# Nanobody design against a DUF2203 domain protein

A leucine sits on a helix one turn from an asparagine, offering a greasy side chain beside a polar one. Around them, helices, short strands and loops make up the site considered here, on a DUF2203 domain-containing protein from an Elusimicrobiota bacterium.

Target sequence: MRYFSVKEAEALIGDLEEIFARARALRDQAEKKAQNVRALEEADTDPASAALERGQLMFLANGINECLGQVAALGAVPKGLDPALVDFPHRLDGREVYLCWSAGEKNISHYHGIEEGFGGRTPLPKKKAAS

Starting nanobody: QVQLQESGGGLVQAGGSLRLSCAASGSISDIVLAGWYRQAPGKQREFVAISLERLIIYAGSVKGRFTISRDNAKNTVYLQMNSLEPEDTAVYYCNVFLDADSYWGQGTQVTVSA

Backbone model:
Amino acid sequence: MRYFSVKEAEALIGDLEEIFARARALRDQAEKKAQNVRALEEADTDPASAALERGQLMFLANGINECLGQVAALGAVPKGLDPALVDFPHRLDGREVYLCWSAGEKNISHYHGIEEGFGGRTPLPKKKAAS
Amino acid sequence: QVQLQESGGGLVQAGGSLRLSCAASGSISDIVLAGWYRQAPGKQREFVAISLERLIIYAGSVKGRFTISRDNAKNTVYLQMNSLEPEDTAVYYCNVFLDADSYWGQGTQVTVSA
């Protein structure tokens, strides 16, 4: 497991914003396509079109999985798309925590314990933490 | 390290039901993306169902008969299979993304007799 300093994690924000923008666009396309597939299946009048739409839906789902893999390849831990959340392994005063980032945040300013998640996050100490 | 334990497969008559489970142990985070896939003899592995947050997607061949669900407290993914048909006979695999990696189960045989 790679541990990040605050600066190392902040250096990845640009890449993360791009990856999550693509992942959310794919998710939105998949939701719309799923609605179309449901309508075609309910009508039961065009099975060839329904089959084609299902294939496209699988391709979109695979694309979302690839985006999660790209975040993981950076050493970060993707936690969700809505909201888009990432944790970075970090050591704070000798203990393991996660630096916490949500898409749209300009910097890394919070952390949480291994068991607490985004909702339990705490502001980082004001002085620069050693990493 | 993450380990997946699949269960719930077996032999069932057409029209019957089975519930597959895929439990992740040794993980430090919740499952982000979960899915079920299946492979019949001599065929390519095909998508069955995917769950990502509120987004749930089914293959058309199983929609209305199969339901994917999850219990985050147990880090377990389920596939409820109703109104089974002989064409559903396959090895079923769960796939989960958690702890920054993708994991596959060993596969569970489901056999539906006429």

All structures and changes in binding described here were computed, not measured. Numbering is sequential along each chain and follows no antibody scheme. Mutations always refer to the nanobody, and each design was built on and compared with the current lead. The first lead was the starting sequence, which could not be placed reliably on the target.

## 1. L33S/I50L/R54L

L33S/I50L/R54L was a poorer predicted binder than the start. It made CDR1 more polar and changed an isoleucine and an arginine in CDR2 to leucine. Neither sequence had a reliable binding mode, so contacts could not explain the difference. The starting sequence remained the lead.

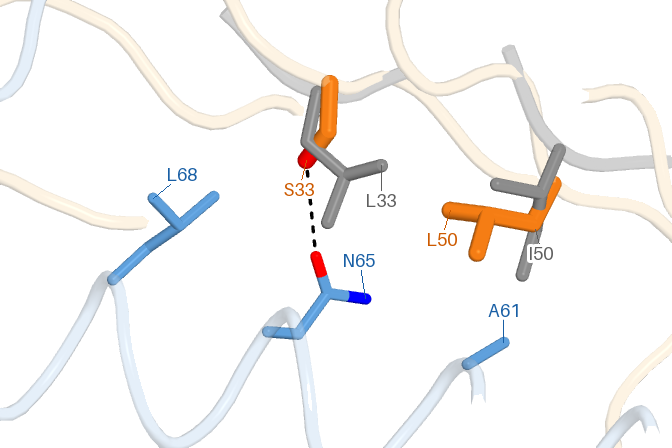
L33S and I50L near target Ala61, Asn65 and Leu68, with old side chains gray, new ones orange and target residues blue. Each close-up shows one of several predicted models, with close polar atoms joined by dashes; the text follows the consensus of the predictions, so the two can differ.

## 2. V32F/L55R

V32F/L55R was expected to enhance affinity greatly, and it became the current lead. A defined interface appeared. In CDR1, Phe32 lay against target Leu68, Lys79 and Gly80. In CDR2, Arg55 formed salt bridges with target Asp28 and Glu31, despite resting against the like-charged target Arg27. A broad ring and a complementary charge plausibly anchored separate patches, though their contributions could not be separated.

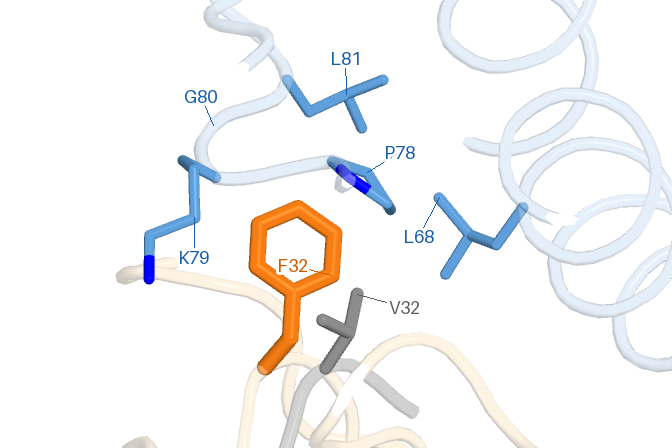
V32F with target Leu68 and Pro78 through Leu81.

## 3. L33F/E53D/Y58H

L33F/E53D/Y58H was predicted to be harmful and was dropped. Binder Phe33 extended the leucine's contact with target Leu68 to Ile64 and Asn65. Binder Asp53 kept the glutamate's hydrogen bonds to the backbone of target Leu81 and Asp82 but no longer packed against Leu81. His58, like the tyrosine, only grazed target Ala34. With contacts also gained elsewhere, the decline had no clear structural explanation.

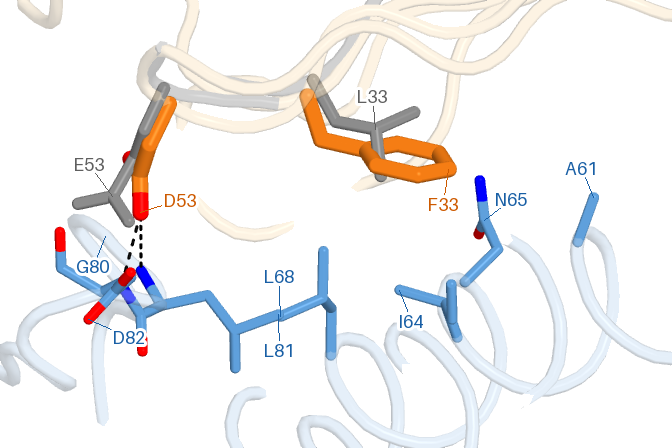
E53D and L33F with target Ile64, Asn65, Leu68, Leu81 and Asp82.

## 4. L52I/R54D

L52I/R54D was a better predicted binder, and both CDR2 mutations were carried forward. Ile52 rested on target Leu81 as the leucine had, while binder position 54 had no lasting contact as either arginine or aspartate. The contacts did not account for the gain, which may have reflected loop shape or overall charge.

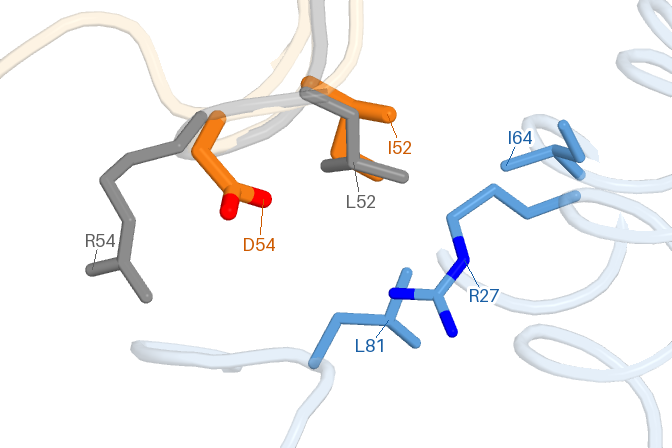
L52I and R54D with target Arg27, Ile64 and Leu81.

## 5. Y58S/F97L

Y58S/F97L was expected to reduce affinity, so the lead stood. Binder position 58 remained marginal, with serine brushing target Ala34 and Leu57. In CDR3, Leu97 touched target Leu68 and Pro78 as the phenylalanine had. However, binder Leu33 shifted from target Leu68 to Asn65, and framework Arg45 lost target Met58. The smaller side chains may have let the interface settle less snugly.

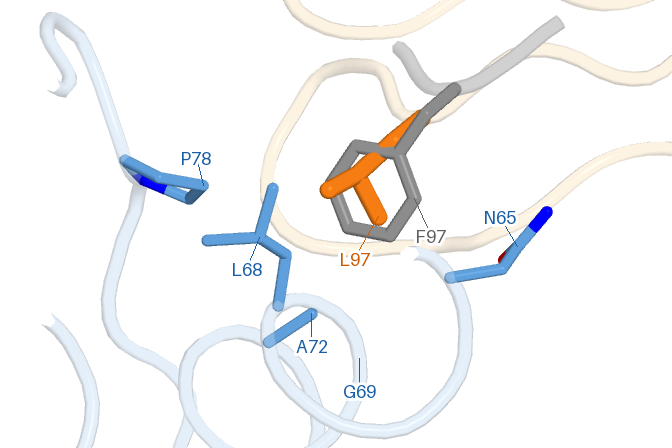
F97L with target Leu68, Gly69 and Pro78.

## 6. L33F

L33F alone was predicted to be helpful and joined the current lead. Where leucine had reached only target Leu68, the ring also covered Ile64 and Asn65, and binder Phe97 gained contact with target Gly69. Broader coverage of this helix face was the likely benefit. The loss in design 3 therefore probably came from the accompanying mutations or the different background.

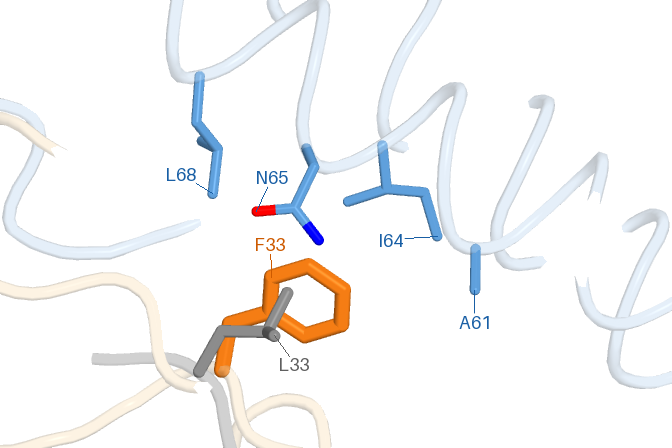
L33F with target Ala61, Ile64, Asn65 and Leu68.

## 7. F32S/E53F/A100L

F32S/E53F/A100L gave a poorer predicted binder and was not kept. Ser32 barely reached target Leu68, giving up the ring's packing there and on Pro78, Lys79 and Gly80. Binder Phe53 took over that patch but lost the hydrogen bonds to the backbone of target Leu81 and Asp82. In CDR3, Leu100 improved on alanine's faint contact with target Ala72 and added Val77, while binder Arg55 lost its salt bridge to target Asp28. The new nonpolar contacts apparently could not repay these losses.

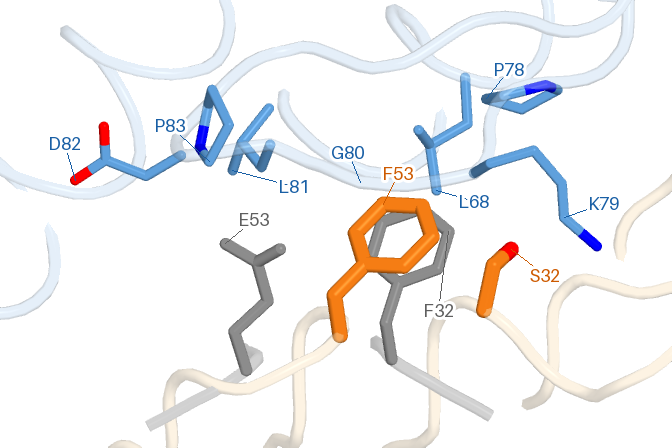
E53F and F32S with target Leu68 and Pro78 through Pro83.

## 8. S29R/F97L/S102R

S29R/F97L/S102R was predicted to be harmful, leaving the lead unchanged. Ser29 in CDR1 had touched target Lys79, whereas arginine found no stable partner, perhaps because of their like charges. Leu97 kept target Pro78 but lost Leu68 and Gly69. Arg102 in CDR3 preserved serine's hydrogen bond to target Asn65 and added packing on Gly69 and Ala72. Both designs containing Leu97 had now declined, hinting that the ring fitted better.

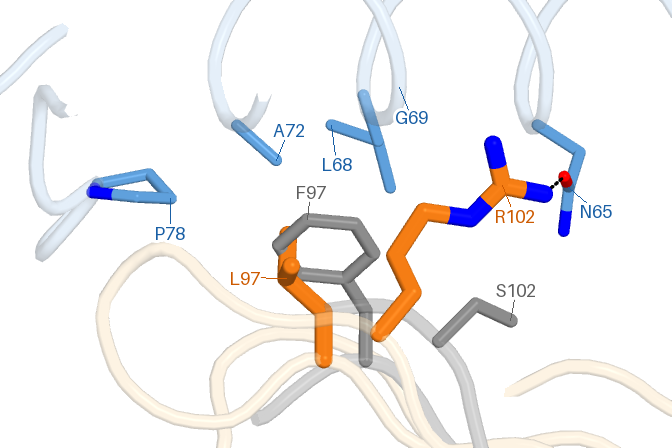
F97L and S102R with target Asn65, Leu68, Gly69, Ala72 and Pro78.

## 9. I28F/R55Y/F97V

I28F/R55Y/F97V was expected to reduce affinity sharply and was rejected. No reliable binding mode remained. Binder Ile28 had only skimmed target Ile114, but Arg55 had paired with target Asp28 and Glu31, and Phe97 had covered target Leu68, Gly69 and Pro78. Tyrosine lacks the positive charge and valine the reach, so two anchors were probably weakened together.

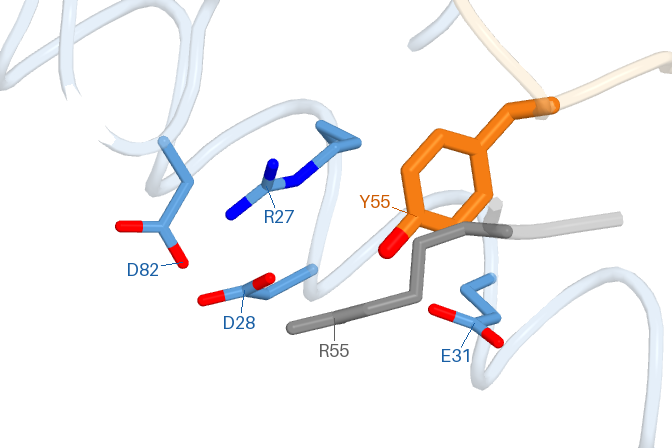
R55Y with target Arg27, Asp28, Glu31 and Asp82.

## 10. S102Q

S102Q was a far poorer predicted binder, and serine was retained. Glutamine still hydrogen-bonded to target Asn65, and binder Ala100 even gained contact with target Val77. These contacts did not explain so large a drop. The result showed that preserving a hydrogen bond did not make a substitution safe.

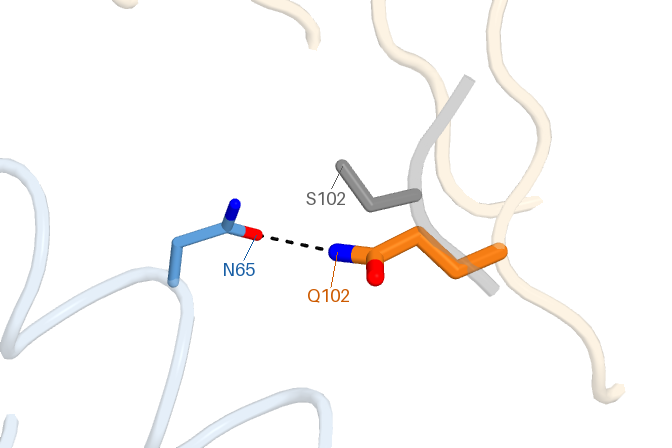
S102Q with target Asn65.

## 11. F32L/F33S

F32L/F33S was predicted to be very harmful and was set aside. Leu32 kept target Leu68, Pro78 and Gly80 but lost Lys79. Ser33 exchanged the ring's packing on target Ile64, Asn65 and Leu68 for a hydrogen bond to Asn65, while binder Ser102 lost its own bond to that residue. A small polar group seemed a poor replacement for broad nonpolar coverage.

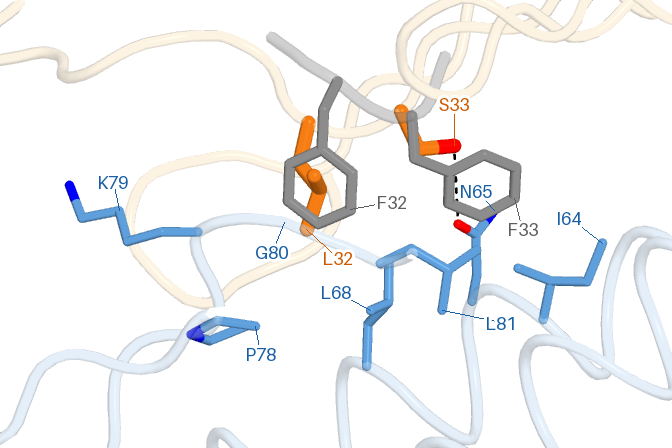
F32L and F33S with target Ile64, Asn65, Leu68 and Pro78 through Leu81.

## 12. F32V/E53S

F32V/E53S was expected to reduce affinity and did not replace the lead. Val32 held target Leu68 and Lys79 but missed Pro78 and Gly80. Binder Ser53 kept the hydrogen bonds to the target backbone, although its packing moved from Gly80 and Leu81 to Asp82. Binder Arg55 also lost its salt bridge to target Asp28. Shortening both side chains probably left the strand and adjoining loop less well covered.

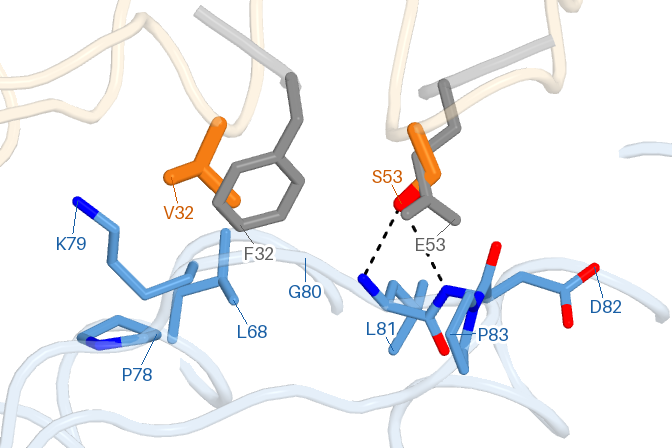
F32V and E53S with target Leu68 and Pro78 through Pro83.

## 13. F33I/N95L

F33I/N95L yielded a much poorer predicted binder with no dependable placement, and it was discarded. Binder Phe33 had packed around target Asn65, while Asn95 in CDR3 had hydrogen-bonded to it. Isoleucine offers less surface than the ring, and leucine's side chain cannot form that bond. Either change could have caused the loss.

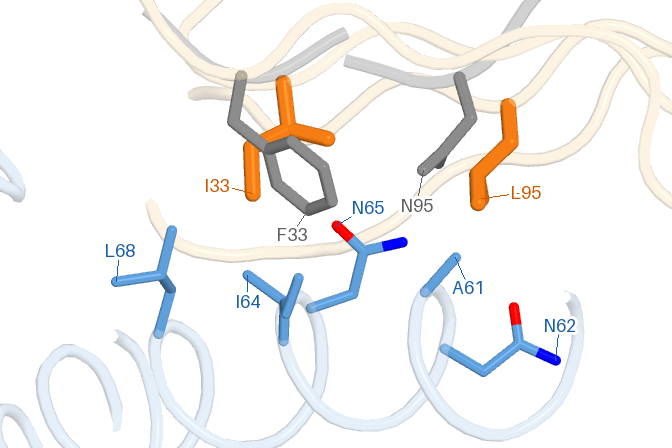
F33I and N95L with target Ile64, Asn65 and Leu68.

## 14. F97Q/D99M

F97Q/D99M was predicted to be strongly harmful, and the lead stayed. The complex could no longer be modelled with confidence. Binder Asp99 had made no persistent contact, so the likelier cause was putting a polar amide where Phe97 had met target Leu68, Gly69 and Pro78. An effect of Met99 on CDR3 shape could not be excluded.

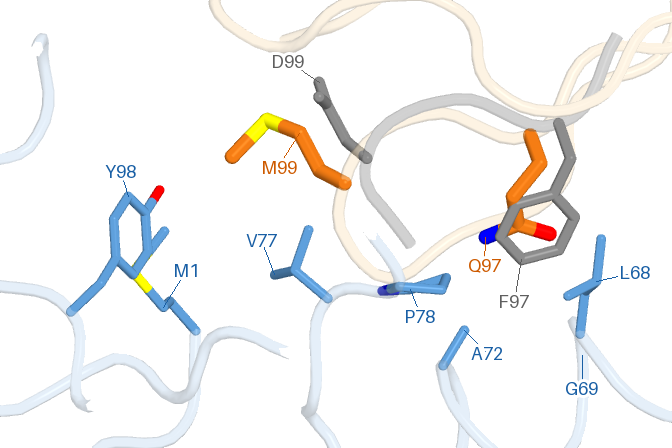
F97Q and D99M with target Leu68, Gly69, Pro78 and nearby residues.

## 15. F32V/R55L

F32V/R55L, which reversed design 2, was expected to reduce affinity greatly and was not adopted. Val32 again lost target Pro78 and Gly80. Leu55 touched target Ala30 and Glu31 but could form no salt bridges, and binder Phe33 slipped off target Ile64 and Leu68. New packing elsewhere did not compensate, supporting the importance of the original pair.

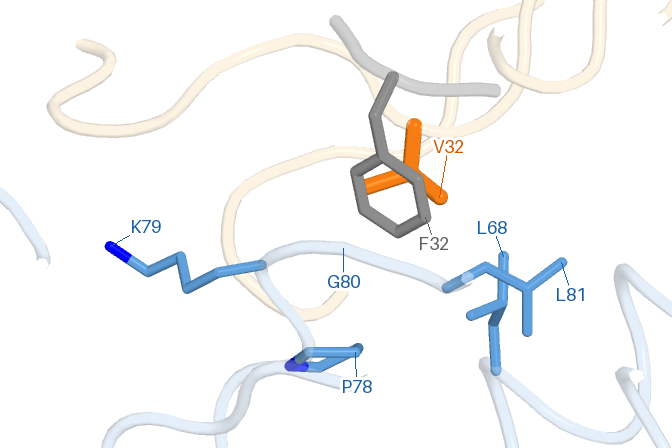
F32V with target Leu68 and Pro78 through Leu81.

## 16. E53D/I56N/Y58H

E53D/I56N/Y58H was a better predicted binder and became the current lead. Binder Asp53 kept the hydrogen bonds to the backbone of target Leu81 and Asp82, along with packing on Leu81, but lost Gly80. Neither isoleucine nor asparagine at binder position 56 made steady contact, and His58 remained peripheral.

Elsewhere, binder Lys63 moved away from the like-charged target Arg38. Relief of that repulsion, or a more polar CDR2 surface, may have helped. E53D and Y58H had also appeared in the unsuccessful design 3, so neither could be called beneficial alone.

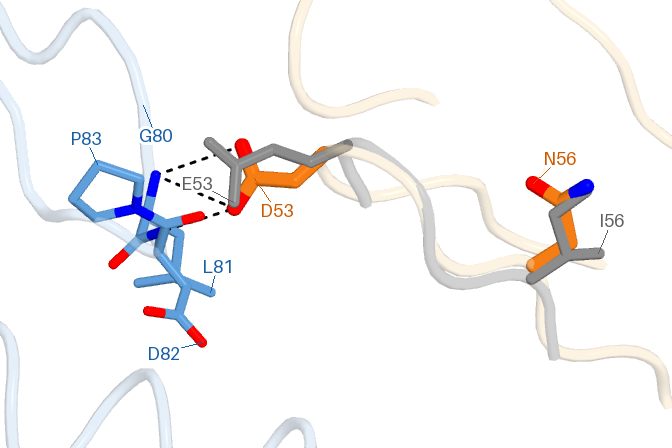
E53D and I56N with target Gly80 through Pro83.

## 17. F32L/F33N/F97Y

F32L/F33N/F97Y was predicted to be severely harmful and was dropped. All three binder phenylalanines had packed against target Leu68 and its surroundings. With one made smaller, one made polar and one given a hydroxyl, no credible binding mode survived. Disruption of this cluster was the probable cause, though tyrosine's own effect remained unknown.

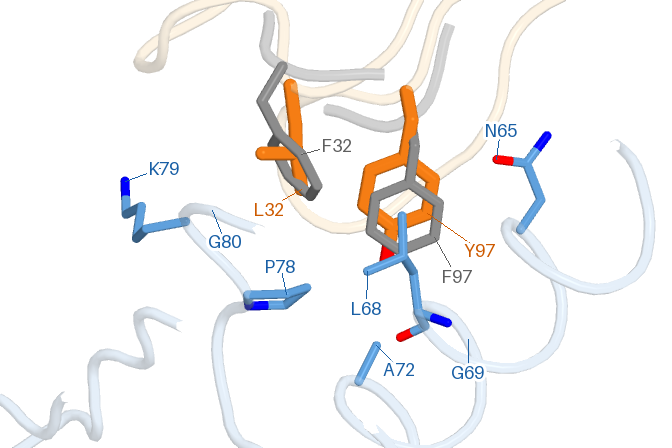
F32L and F97Y with target Asn65, Leu68, Gly69 and Pro78 through Gly80.

## The final design

Design 16 was the best overall, carrying V32F/L33F/L52I/E53D/R54D/L55R/I56N/Y58H. It was a far better predicted binder than the start and had a confidently modelled interface.

Final nanobody: QVQLQESGGGLVQAGGSLRLSCAASGSISDIFFAGWYRQAPGKQREFVAISIDDRNIHAGSVKGRFTISRDNAKNTVYLQMNSLEPEDTAVYYCNVFLDADSYWGQGTQVTVSA

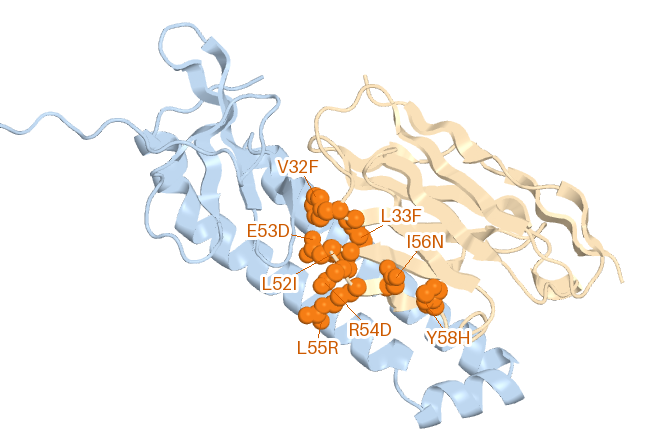
The final complex, with the target pale blue, the binder pale orange and side chains that differ from the start as orange spheres.

## What this target wants

The predictions favored phenylalanines at binder positions 32, 33 and 97, surrounding target Leu68 and extending to Ile64 and the Pro78 to Gly80 stretch. Only Phe33 was tested alone, but every design that replaced one of these rings fared worse.

They also favored polar partners around that core. Binder Arg55 paired with target Asp28, Glu31 and Asp82, while binder Asp53, like glutamate before it, bonded to the backbone of target Leu81 and Asp82. Binder Asn95 and Ser102 hydrogen-bonded to target Asn65. The framework contributed through Tyr37, Arg45 and Phe47 on target Met58, and through a salt bridge from Glu46 to target Arg54, although these positions were never varied.

On this evidence, the changes to avoid were smaller or more polar replacements for the three rings, loss of the positive charge at binder position 55, and glutamine at 102. Binder positions 54, 56 and 58 made little direct contact and accepted polar residues in improved designs, making them the most plausible places for further variation.